A binder for this site on a SAM-dependent methyltransferase has to reconcile two kinds of chemistry. Aromatic and aliphatic side chains, which benefit from being covered, lie among charged residues and backbone groups that give up water at a cost unless they gain a polar partner.

The target, possibly one domain of the enzyme: MEICGSAYERQKVRNENDFYPTPHSIVKLLANYSEWESLYVWEPCAGDFRLVEALQTRDYKVIATDLDQGQDFFDFKEAPCPHLMTNPPFKMIRPFIDHAFAIGVERMVLVCPKRLWACKKGWEQFHRHRPARFINLNWREDYLGKGGSPDRALAISIWESPNASRCQYEVWSKPYE

The starting binder, a three-helix protein of 76 residues: SERRRRIERILRRLPRLFRAVEAGEISFLSEAFLEKIRRMAVRAYESGDSRKLEVIARHAQTDLDFNREQLARRAQ

Computed backbone of the complex, before any changes:
């Protein structure tokens, strides 16, 4: 359901601590990641269960938690399972990545900003937690429905271990209908 | 019918999850999160959203299955 106007913008801003809902195009991309079908996967930013529903369609076993319901991701001392897939809060994405691996995540798929690695902190983190794949998405998402240029330029980072020896750079186009 | 069957599945599974959380058996869940899930189920029922009810029911079953598997692994 599209949200327009200032009242709905305030509700979306209030959800900023729960993060913006994952766009359906991105949900589709994440659900089509089939390497983990039949495994448990942790979605720690479950929100309205949009990604949970899509993953269940693909026969994933989803363990869902939610930041604002007494299950703050950063309060976990041990990951429920070693596989994590989510659209995390970009404001906290660097400590999110470090914490995930510190508590036992081994394989992870994250929606992330395109420029995640393109700064000093990004370079440092890339060396201690190099993803196996970094996928640049050639479109932008219009989270706020303002029209015109999309608001968000997104990428996908994929880890098959806490620190890969090499990172493959890819560019994907928006899925056709 | 299917709607009633789905609701009955949810009702049977949620009390088991609450009891497991209260007993400390499922450390990755909180009572607050389970209350969110319960409210989502009530809203879906009242609006006739049977797909959302099915998603919630499968999630609850996944949590119970996971807990059972973890307990079995610790016993080995």
């Amino acid at each position: 359901m599209e949200i327009c106007g200032s009242a709905y913008e305030r509700q979306k801003v209030r959800n900023e601590n729960d993060f913006y809902p994952t766009p359906h195009s991105i949900v589709k991309l994440l659900a089509n990641y089939s390497e983990w079908e039949s495994l448990y996967v942790w979605e720690p930013c479950a929100g309205d269960f949009r990604l949970v529903e899509a993953l269940q369609t693909r026969d994933y076993k989803v363990i869902a938690t939610d930041l604002d319901q007494g299950q703050d991701f950063f309060d976990f001392k041990e990951a429920p399972c070693p596989h994590l897939m989510t659209n995390p809060p970009f404001k906290m994405i660097r400590p999110f990545i470090d914490h995930a691996f510190a508590i036992g995540v081994e394989r992870m798929v994250l929606v992330c900003p395109k420029r995640l690695w393109a700064c000093k902190k990004g370079w440092e983190q890339f060396h201690r937690h190099r993803p196996a794949r970094f996928i640049n998405l050639n479109w932008r998402e219009d989270y706020l429905g303002k029209g015109g240029s999309p608001d968000r330029a997104l990428a996908i980072s994929i880890w098959e271990s806490p620190n890969a020896s090499r990172c493959q750079y890819e560019v994907w186009s928006k899925p056709y209908e | 019918s299917e709607r009633r069957r789905r609701i009955e599945r949810i009702l049977r599974r949620l009390p088991r999850l609450f009891r497991a959380v209260e007993a400390g058996e499922i450390s990755f869940l909180s009572e607050a999160f389970l209350e969110k899930i319960r409210r989502m189920a009530v809203r879906a029922y009242e609006s006739g959203d049977s797909r959302k009810l099915e998603v919630i029911a499968r999630h609850a079953q996944t949590d119970l299955d996971f807990n059972r598997e973890q307990l079995a692994r610790r016993a080995q």

All structures and binding effects described here are computed, and none has been measured. Each trial makes substitutions in the baseline, the best binder so far, and is compared with it.

## Trial 1: positions 39, 58 and 66

The predicted effect of arginine 39 to histidine, arginine 58 to glutamine and phenylalanine 66 to isoleucine is strongly detrimental. In the binder's third helix, Arg58 hydrogen-bonds to the backbone of target Gln56, and Phe66 covers target Tyr40, Ile63 and Pro80. Binder Arg39, in the second helix, only grazes the target. The variant cannot be placed reliably, so the cause is unresolved and the starting design remains the baseline.

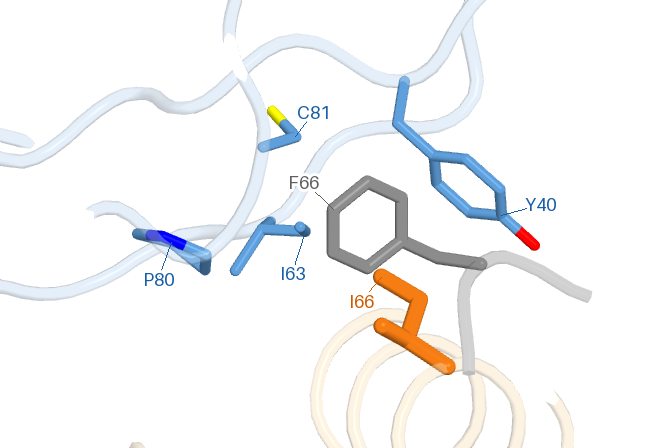
Phenylalanine 66 to isoleucine, with the old side chain gray, the new one orange, and target Tyr40, Ile63 and Pro80 blue. Throughout, dashed lines are the polar contacts of just the one model drawn; only those that persist from model to model count as bonds in the text.

## Trial 2: positions 28, 51 and 55

After phenylalanine 28 to tryptophan, arginine 51 to tyrosine and valine 55 to leucine, the binder is predicted to hold on far more loosely than the baseline. Its loop residue Phe28 originally rests against target Ile63 and Pro80, while its Arg51 and Val55 meet target Glu53, the arginine through a salt bridge. No dependable complex emerges, perhaps because of the lost charge or the added bulk.

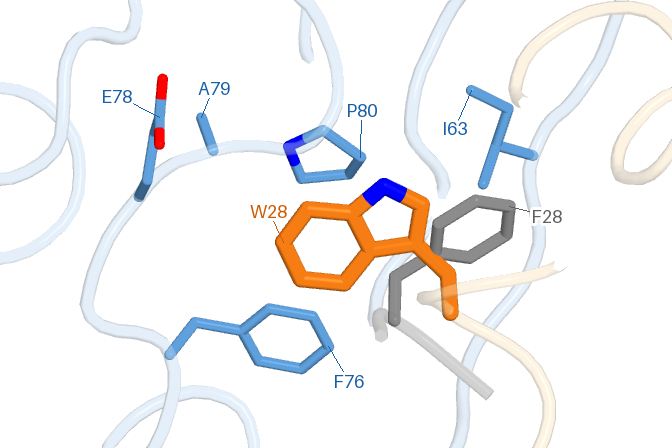
Phenylalanine 28 to tryptophan, beside target Ile63, Phe76 and Pro80.

## Trial 3: positions 15 and 52

Carrying proline 15 to aspartate and lysine 52 to methionine, the binder is expected to attach much less firmly. Its Pro15, in the first helix, has no consistent target partner, but its Lys52 donates a hydrogen bond to the backbone of target Asp48. A methionine side chain cannot do that, which may matter, although the variant's placement is uncertain.

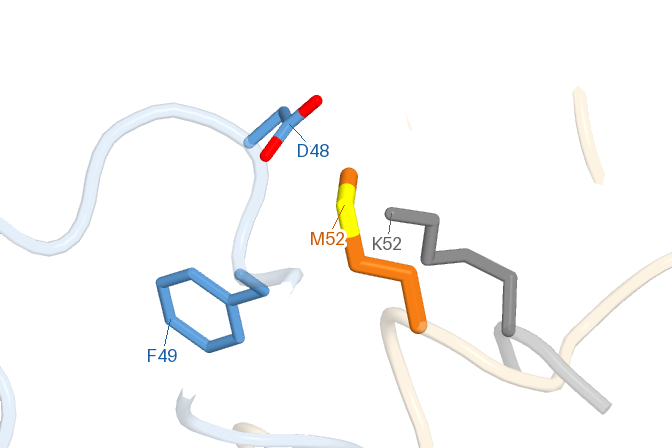
Lysine 52 to methionine, overlaid on the baseline's pose near target Asp48 and Phe49.

## Trial 4: positions 33, 59 and 66

The computed effect of phenylalanine 33 to asparagine, histidine 59 to alanine and phenylalanine 66 to valine is favorable. In the binder's second helix, Phe33 spreads across target Phe49 and residues from Ala64 to Gln71. Asparagine instead touches target Thr65 and hydrogen-bonds to the backbone of Asp66, plausibly a better match for a polar loop.

Binder Ala59 only brushes target Phe49 and Ala64, where histidine packed, and Val66 keeps the partners of the ring it replaces. Binder Ile56 now reaches target Phe49, though Lys36 loses a hydrogen bond. Smaller side chains may let the helices settle differently, but none earns separate credit. All three enter the baseline.

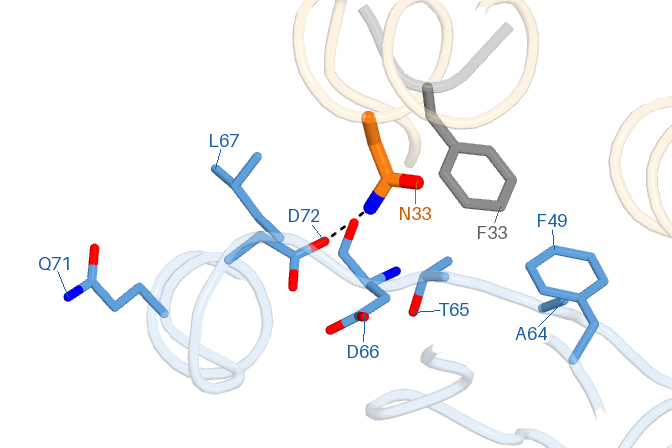
Phenylalanine 33 to asparagine, among target Phe49, Thr65, Asp66 and Leu67.

## Trial 5: positions 15, 38 and 63

After proline 15 to aspartate, arginine 38 to valine and aspartate 63 to valine, the modelled grip is about as tight as the baseline's. Binder positions 15 and 38 make no lasting contact, while position 63 trades a hydrogen bond to the backbone of target Ala64 for a glancing touch on Ile63. A hydrogen bond gained between binder Glu69 and target Tyr40 may compensate. The substitutions are not kept.

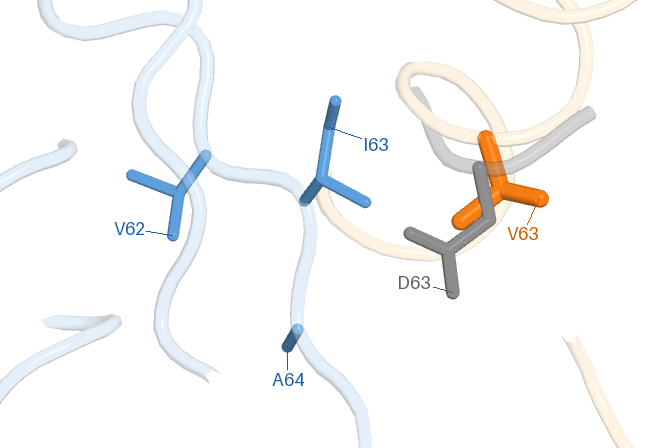
Aspartate 63 to valine, next to target Val62, Ile63 and Ala64.

## Trial 6: positions 32, 33 and 66

With alanine 32 to proline, asparagine 33 to glutamate and valine 66 to phenylalanine, predicted attachment is far less firm. Binder Ala32 normally touches target Leu67, and proline could disturb its helix. Glutamate lacks the amide hydrogens that binder Asn33 can offer the target backbone, and position 66 regains a bulky ring where valine already packs. Without a trustworthy complex, these remain possible causes only.

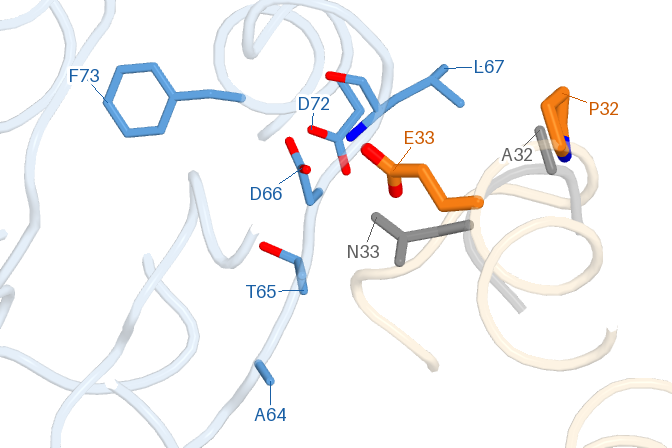
Asparagine 33 to glutamate and alanine 32 to proline, overlaid on the baseline's pose near target Asp66, Leu67 and Asp72.

## Trial 7: positions 29, 33 and 37

The predicted effect of leucine 29 to glutamate, asparagine 33 to arginine and isoleucine 37 to phenylalanine is severely detrimental. Binder Arg33 reaches target Thr65 and Phe76, and binder Phe37 meets target Phe49 and Leu67. However, the hydrogen bond to target Asp66 disappears, binder position 29 loses its light contact, and neighboring Phe28 leaves its hydrophobic patch. The new packing apparently fails to repay these losses.

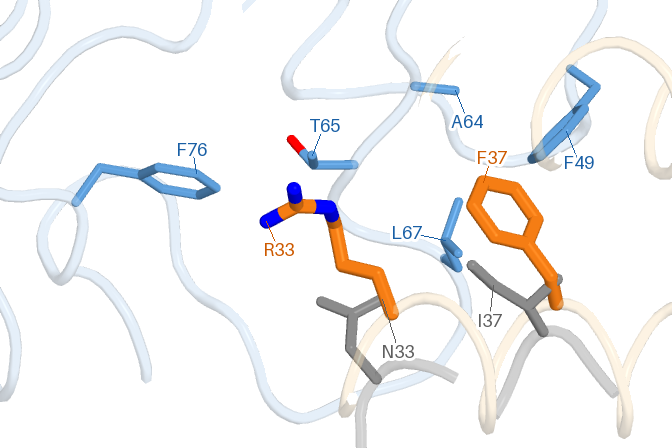
Asparagine 33 to arginine and isoleucine 37 to phenylalanine near target Phe49, Thr65, Leu67 and Phe76, with the old binder overlaid on the new pose.

## Trial 8: positions 40, 55 and 74

After methionine 40 to phenylalanine, valine 55 to isoleucine and arginine 74 to asparagine, the binder is expected to hold on much more loosely. Its Met40 and Val55 already touch target Phe49, so larger residues may crowd that ring, and asparagine cannot keep its Arg74 salt bridge to target Glu78. No reliable arrangement is available to separate these explanations.

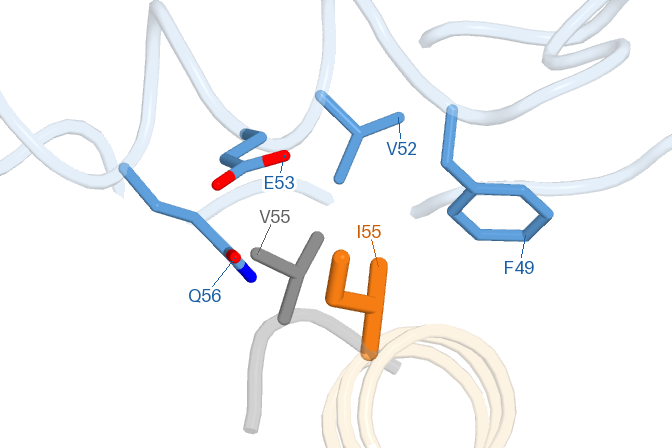
Valine 55 to isoleucine, facing target Phe49, Val52, Glu53 and Gln56.

## Trial 9: positions 11 and 15

Carrying leucine 11 to alanine and proline 15 to aspartate, the binder is predicted to attach more firmly. Neither first-helix position contacts the target consistently, before or after. Elsewhere, binder Asn33 moves its hydrogen bond from the backbone of target Asp66 to that of Leu67, and binder Ile37 settles against target Phe49.

Removing a proline may relax the helix, but the same substitution appears in trials 3 and 5 without a net gain, so the credit belongs to the pair. Both join the baseline.

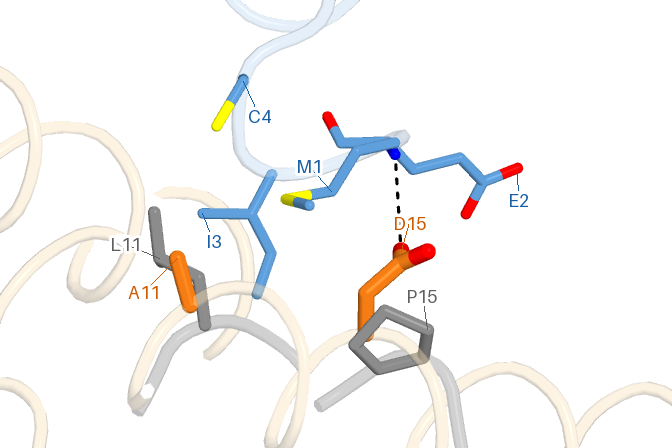
Proline 15 to aspartate and leucine 11 to alanine near target Met1 through Cys4, with the old binder overlaid on the new pose.

## Trial 10: positions 38, 46 and 69

The modelled effect of arginine 38 to lysine, glutamate 46 to alanine and glutamate 69 to proline is strongly detrimental. Of these binder residues, only Glu69 has a regular partner, and its hydrogen bond to target Tyr40 is lost. Proline may also distort the third helix, and binder Phe28 and Asn33 both lose some packing.

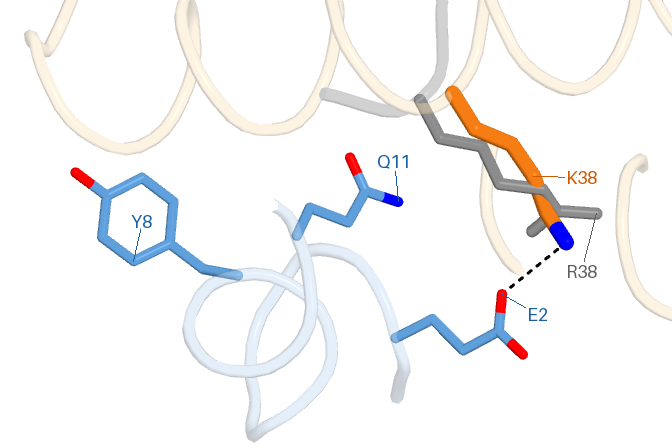
Arginine 38 to lysine, with target Glu2, Tyr8 and Gln11.

## Trial 11: positions 8, 22 and 43

After glutamate 8 to isoleucine, glutamate 22 to arginine and arginine 43 to methionine, the computed hold is far looser than the baseline's. These positions in the binder's first two helices have no persistent target contact in either version. The binder adopts a different pose, but local contacts do not explain why.

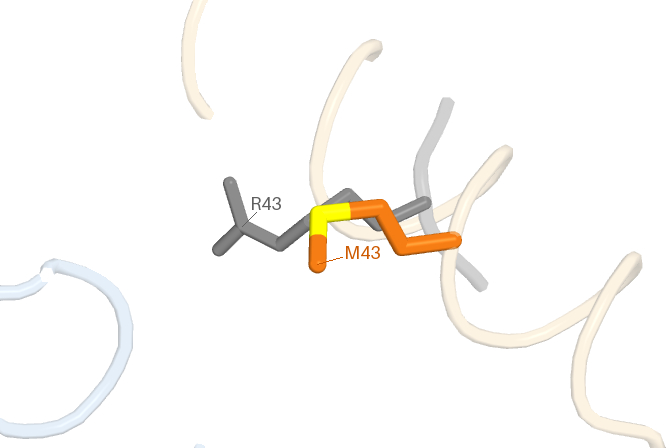
Arginine 43 to methionine, with the old binder overlaid on the new pose and no target residue close enough to draw.

## Trial 12: positions 15 and 33

Carrying aspartate 15 to glutamate and asparagine 33 to phenylalanine, the binder is expected to attach less firmly. The ring regains packing against target Phe49 and Ala64 but gives up hydrogen bonds to target Asp72 and the Leu67 backbone. The binder shifts, and its Lys36 swaps target Asp68 for Asp66 as a salt-bridge partner. Since position 15 shows no regular contact, losing the amide is the likelier cause, though it is not isolated.

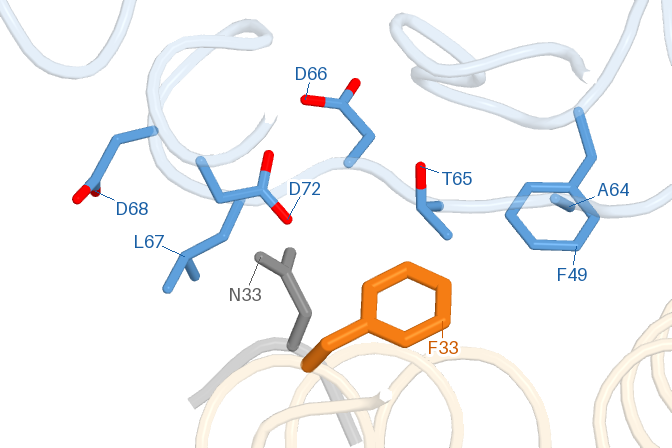
Asparagine 33 to phenylalanine, among target Phe49, Asp66, Leu67 and Asp72.

## Trial 13: positions 39, 42 and 59

The predicted effect of arginine 39 to tyrosine, valine 42 to alanine and alanine 59 to aspartate is highly detrimental. Of the three binder residues, only Ala59 consistently meets the target, at Phe49. Burying a carboxylate beside that ring would probably be costly, although the variant's position is too uncertain to confirm this.

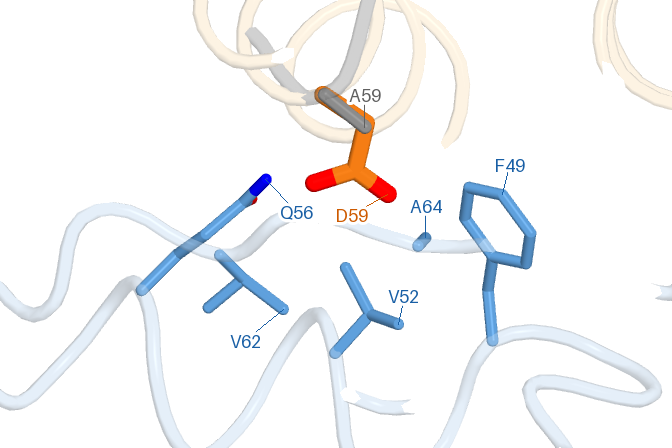
Alanine 59 to aspartate, overlaid on the baseline's pose near target Phe49, Val52 and Val62.

## Trial 14: positions 15, 18 and 58

After aspartate 15 to leucine, phenylalanine 18 to tyrosine and arginine 58 to leucine, the binder is predicted to hold on far more loosely. The first-helix positions show no stable contact, but binder position 58 abandons its hydrogen bond to target Gln56 and lies against Ile63 instead. The binder shifts, and its Ser30 and Asn33 also lose hydrogen bonds, suggesting that the arginine helps keep the interface aligned.

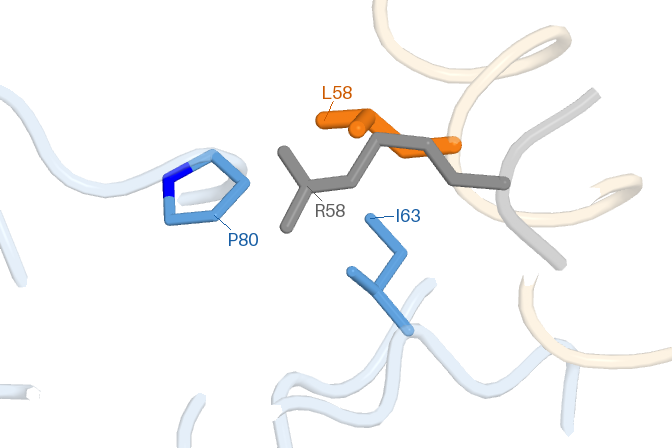
Arginine 58 to leucine near target Ile63 and Pro80, with the old binder overlaid on the new pose.

## Trial 15: positions 38, 39 and 45

With arginine 38 to lysine, arginine 39 to lysine and tyrosine 45 to serine, expected attachment is much less firm. None of these second-helix positions engages the target steadily, yet the binder moves and its Phe28 loses target Ile63, Phe76 and Pro80. The contacts leave that movement unexplained.

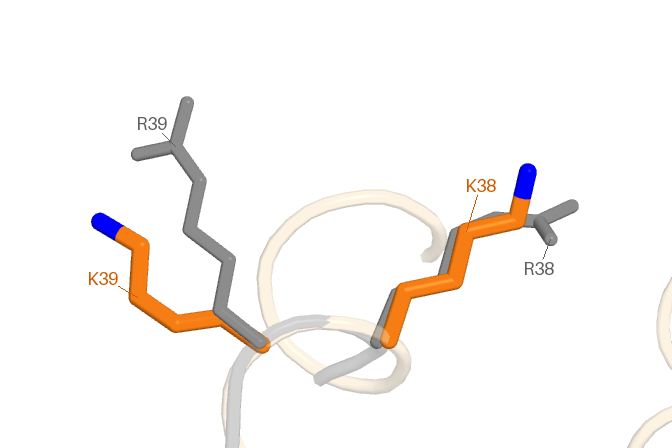
Arginines 38 and 39 to lysine, with the old binder overlaid on the new pose and no target residue near enough to draw.

## Trial 16: positions 36 and 41

The computed effect of lysine 36 to glutamate and alanine 41 to glutamine is strongly detrimental. Binder Lys36 lies along target Leu67 and forms a salt bridge with Asp68, so reversing its charge probably brings repulsion from this acidic loop. Binder Ala41 has no regular partner, but added bulk there could contribute. The variant finds no convincing placement.

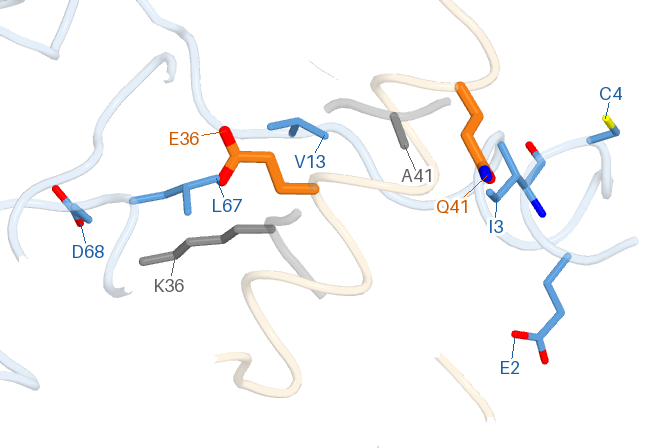
Lysine 36 to glutamate and alanine 41 to glutamine, overlaid on the baseline's pose near target Ile3, Leu67 and Asp68.

## Trial 17: positions 21, 25 and 55

After valine 21 to isoleucine, glutamate 25 to glycine and valine 55 to alanine, the binder is predicted to hold on more tightly than the baseline. Its Ala55 gives up target Phe49 but still touches Glu53 and keeps a backbone hydrogen bond to Gln56. Binder Lys52 gains packing and a salt bridge with target Glu53, while binder Arg51 stops packing there.

The smaller side chain may make room for this exchange, although positions 21 and 25, in the first helix and following loop, could help without touching the target. All three are kept.

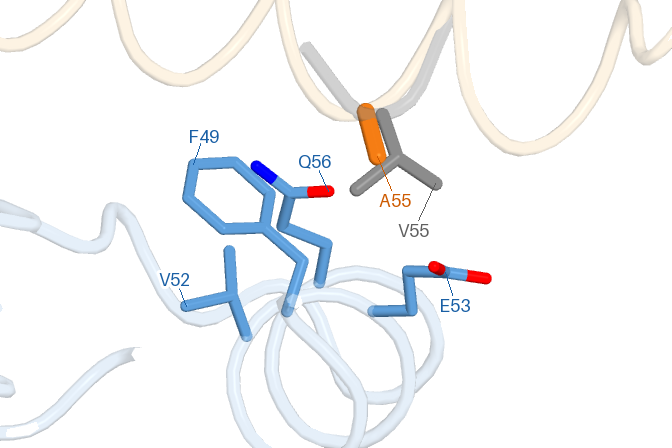
Valine 55 to alanine, facing target Phe49, Val52, Glu53 and Gln56.

## What the predictions favor

The best design combines the substitutions of trials 4, 9 and 17, and its predicted binding is far better than that of the starting design.

Its sequence: SERRRRIERIARRLDRLFRAIEAGGISFLSEANLEKIRRMAVRAYESGDSRKLEAIARAAQTDLDVNREQLARRAQ

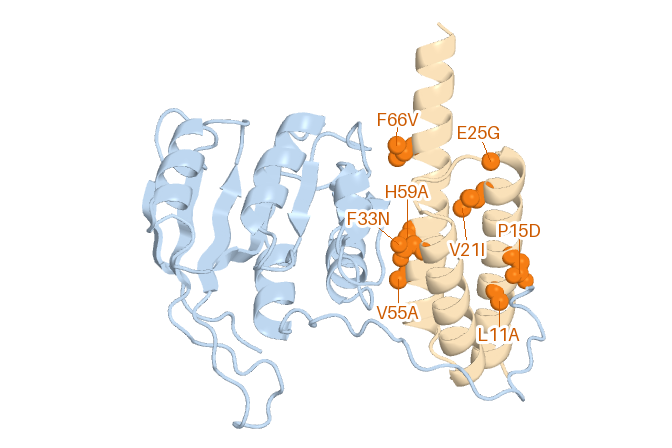
The final complex, with the target pale blue, the binder pale orange and side chains that differ from the start as orange spheres.

In this confidently modelled complex, binder Asp15 hydrogen-bonds to the backbone of target Ile3 and Cys4, and binder Phe18, Ala41 and Tyr45 gather around that Ile3. These contacts are not consistent in the trial comparisons, so they deserve less weight, but they caution against treating such positions as free to change.

The predictions favor hydrophobic cover on two patches. Binder Ile37, Met40, Ile56 and Ala59 surround target Phe49, while binder Phe28, Thr62 and Val66 cover the region around target Tyr40, Ile63 and Pro80. For the target's acidic loop, they favor neutral hydrogen-bonding side chains at binder positions 30 and 33 and a positive charge at 36. Binder Lys52, Arg58 and Arg74 supply basic partners for target Glu53, the Gln56 backbone and Glu78, respectively, and alanine suits binder positions 55 and 59.

Because every trial combines substitutions, each single-position rule is an inference. Taken together, the predictions argue against extra bulk at binder positions 55 and 59, acidic residues at 33, 36 and 59, large side chains at 33, new prolines in the interface helices, and removal of the basic residues that reach the target.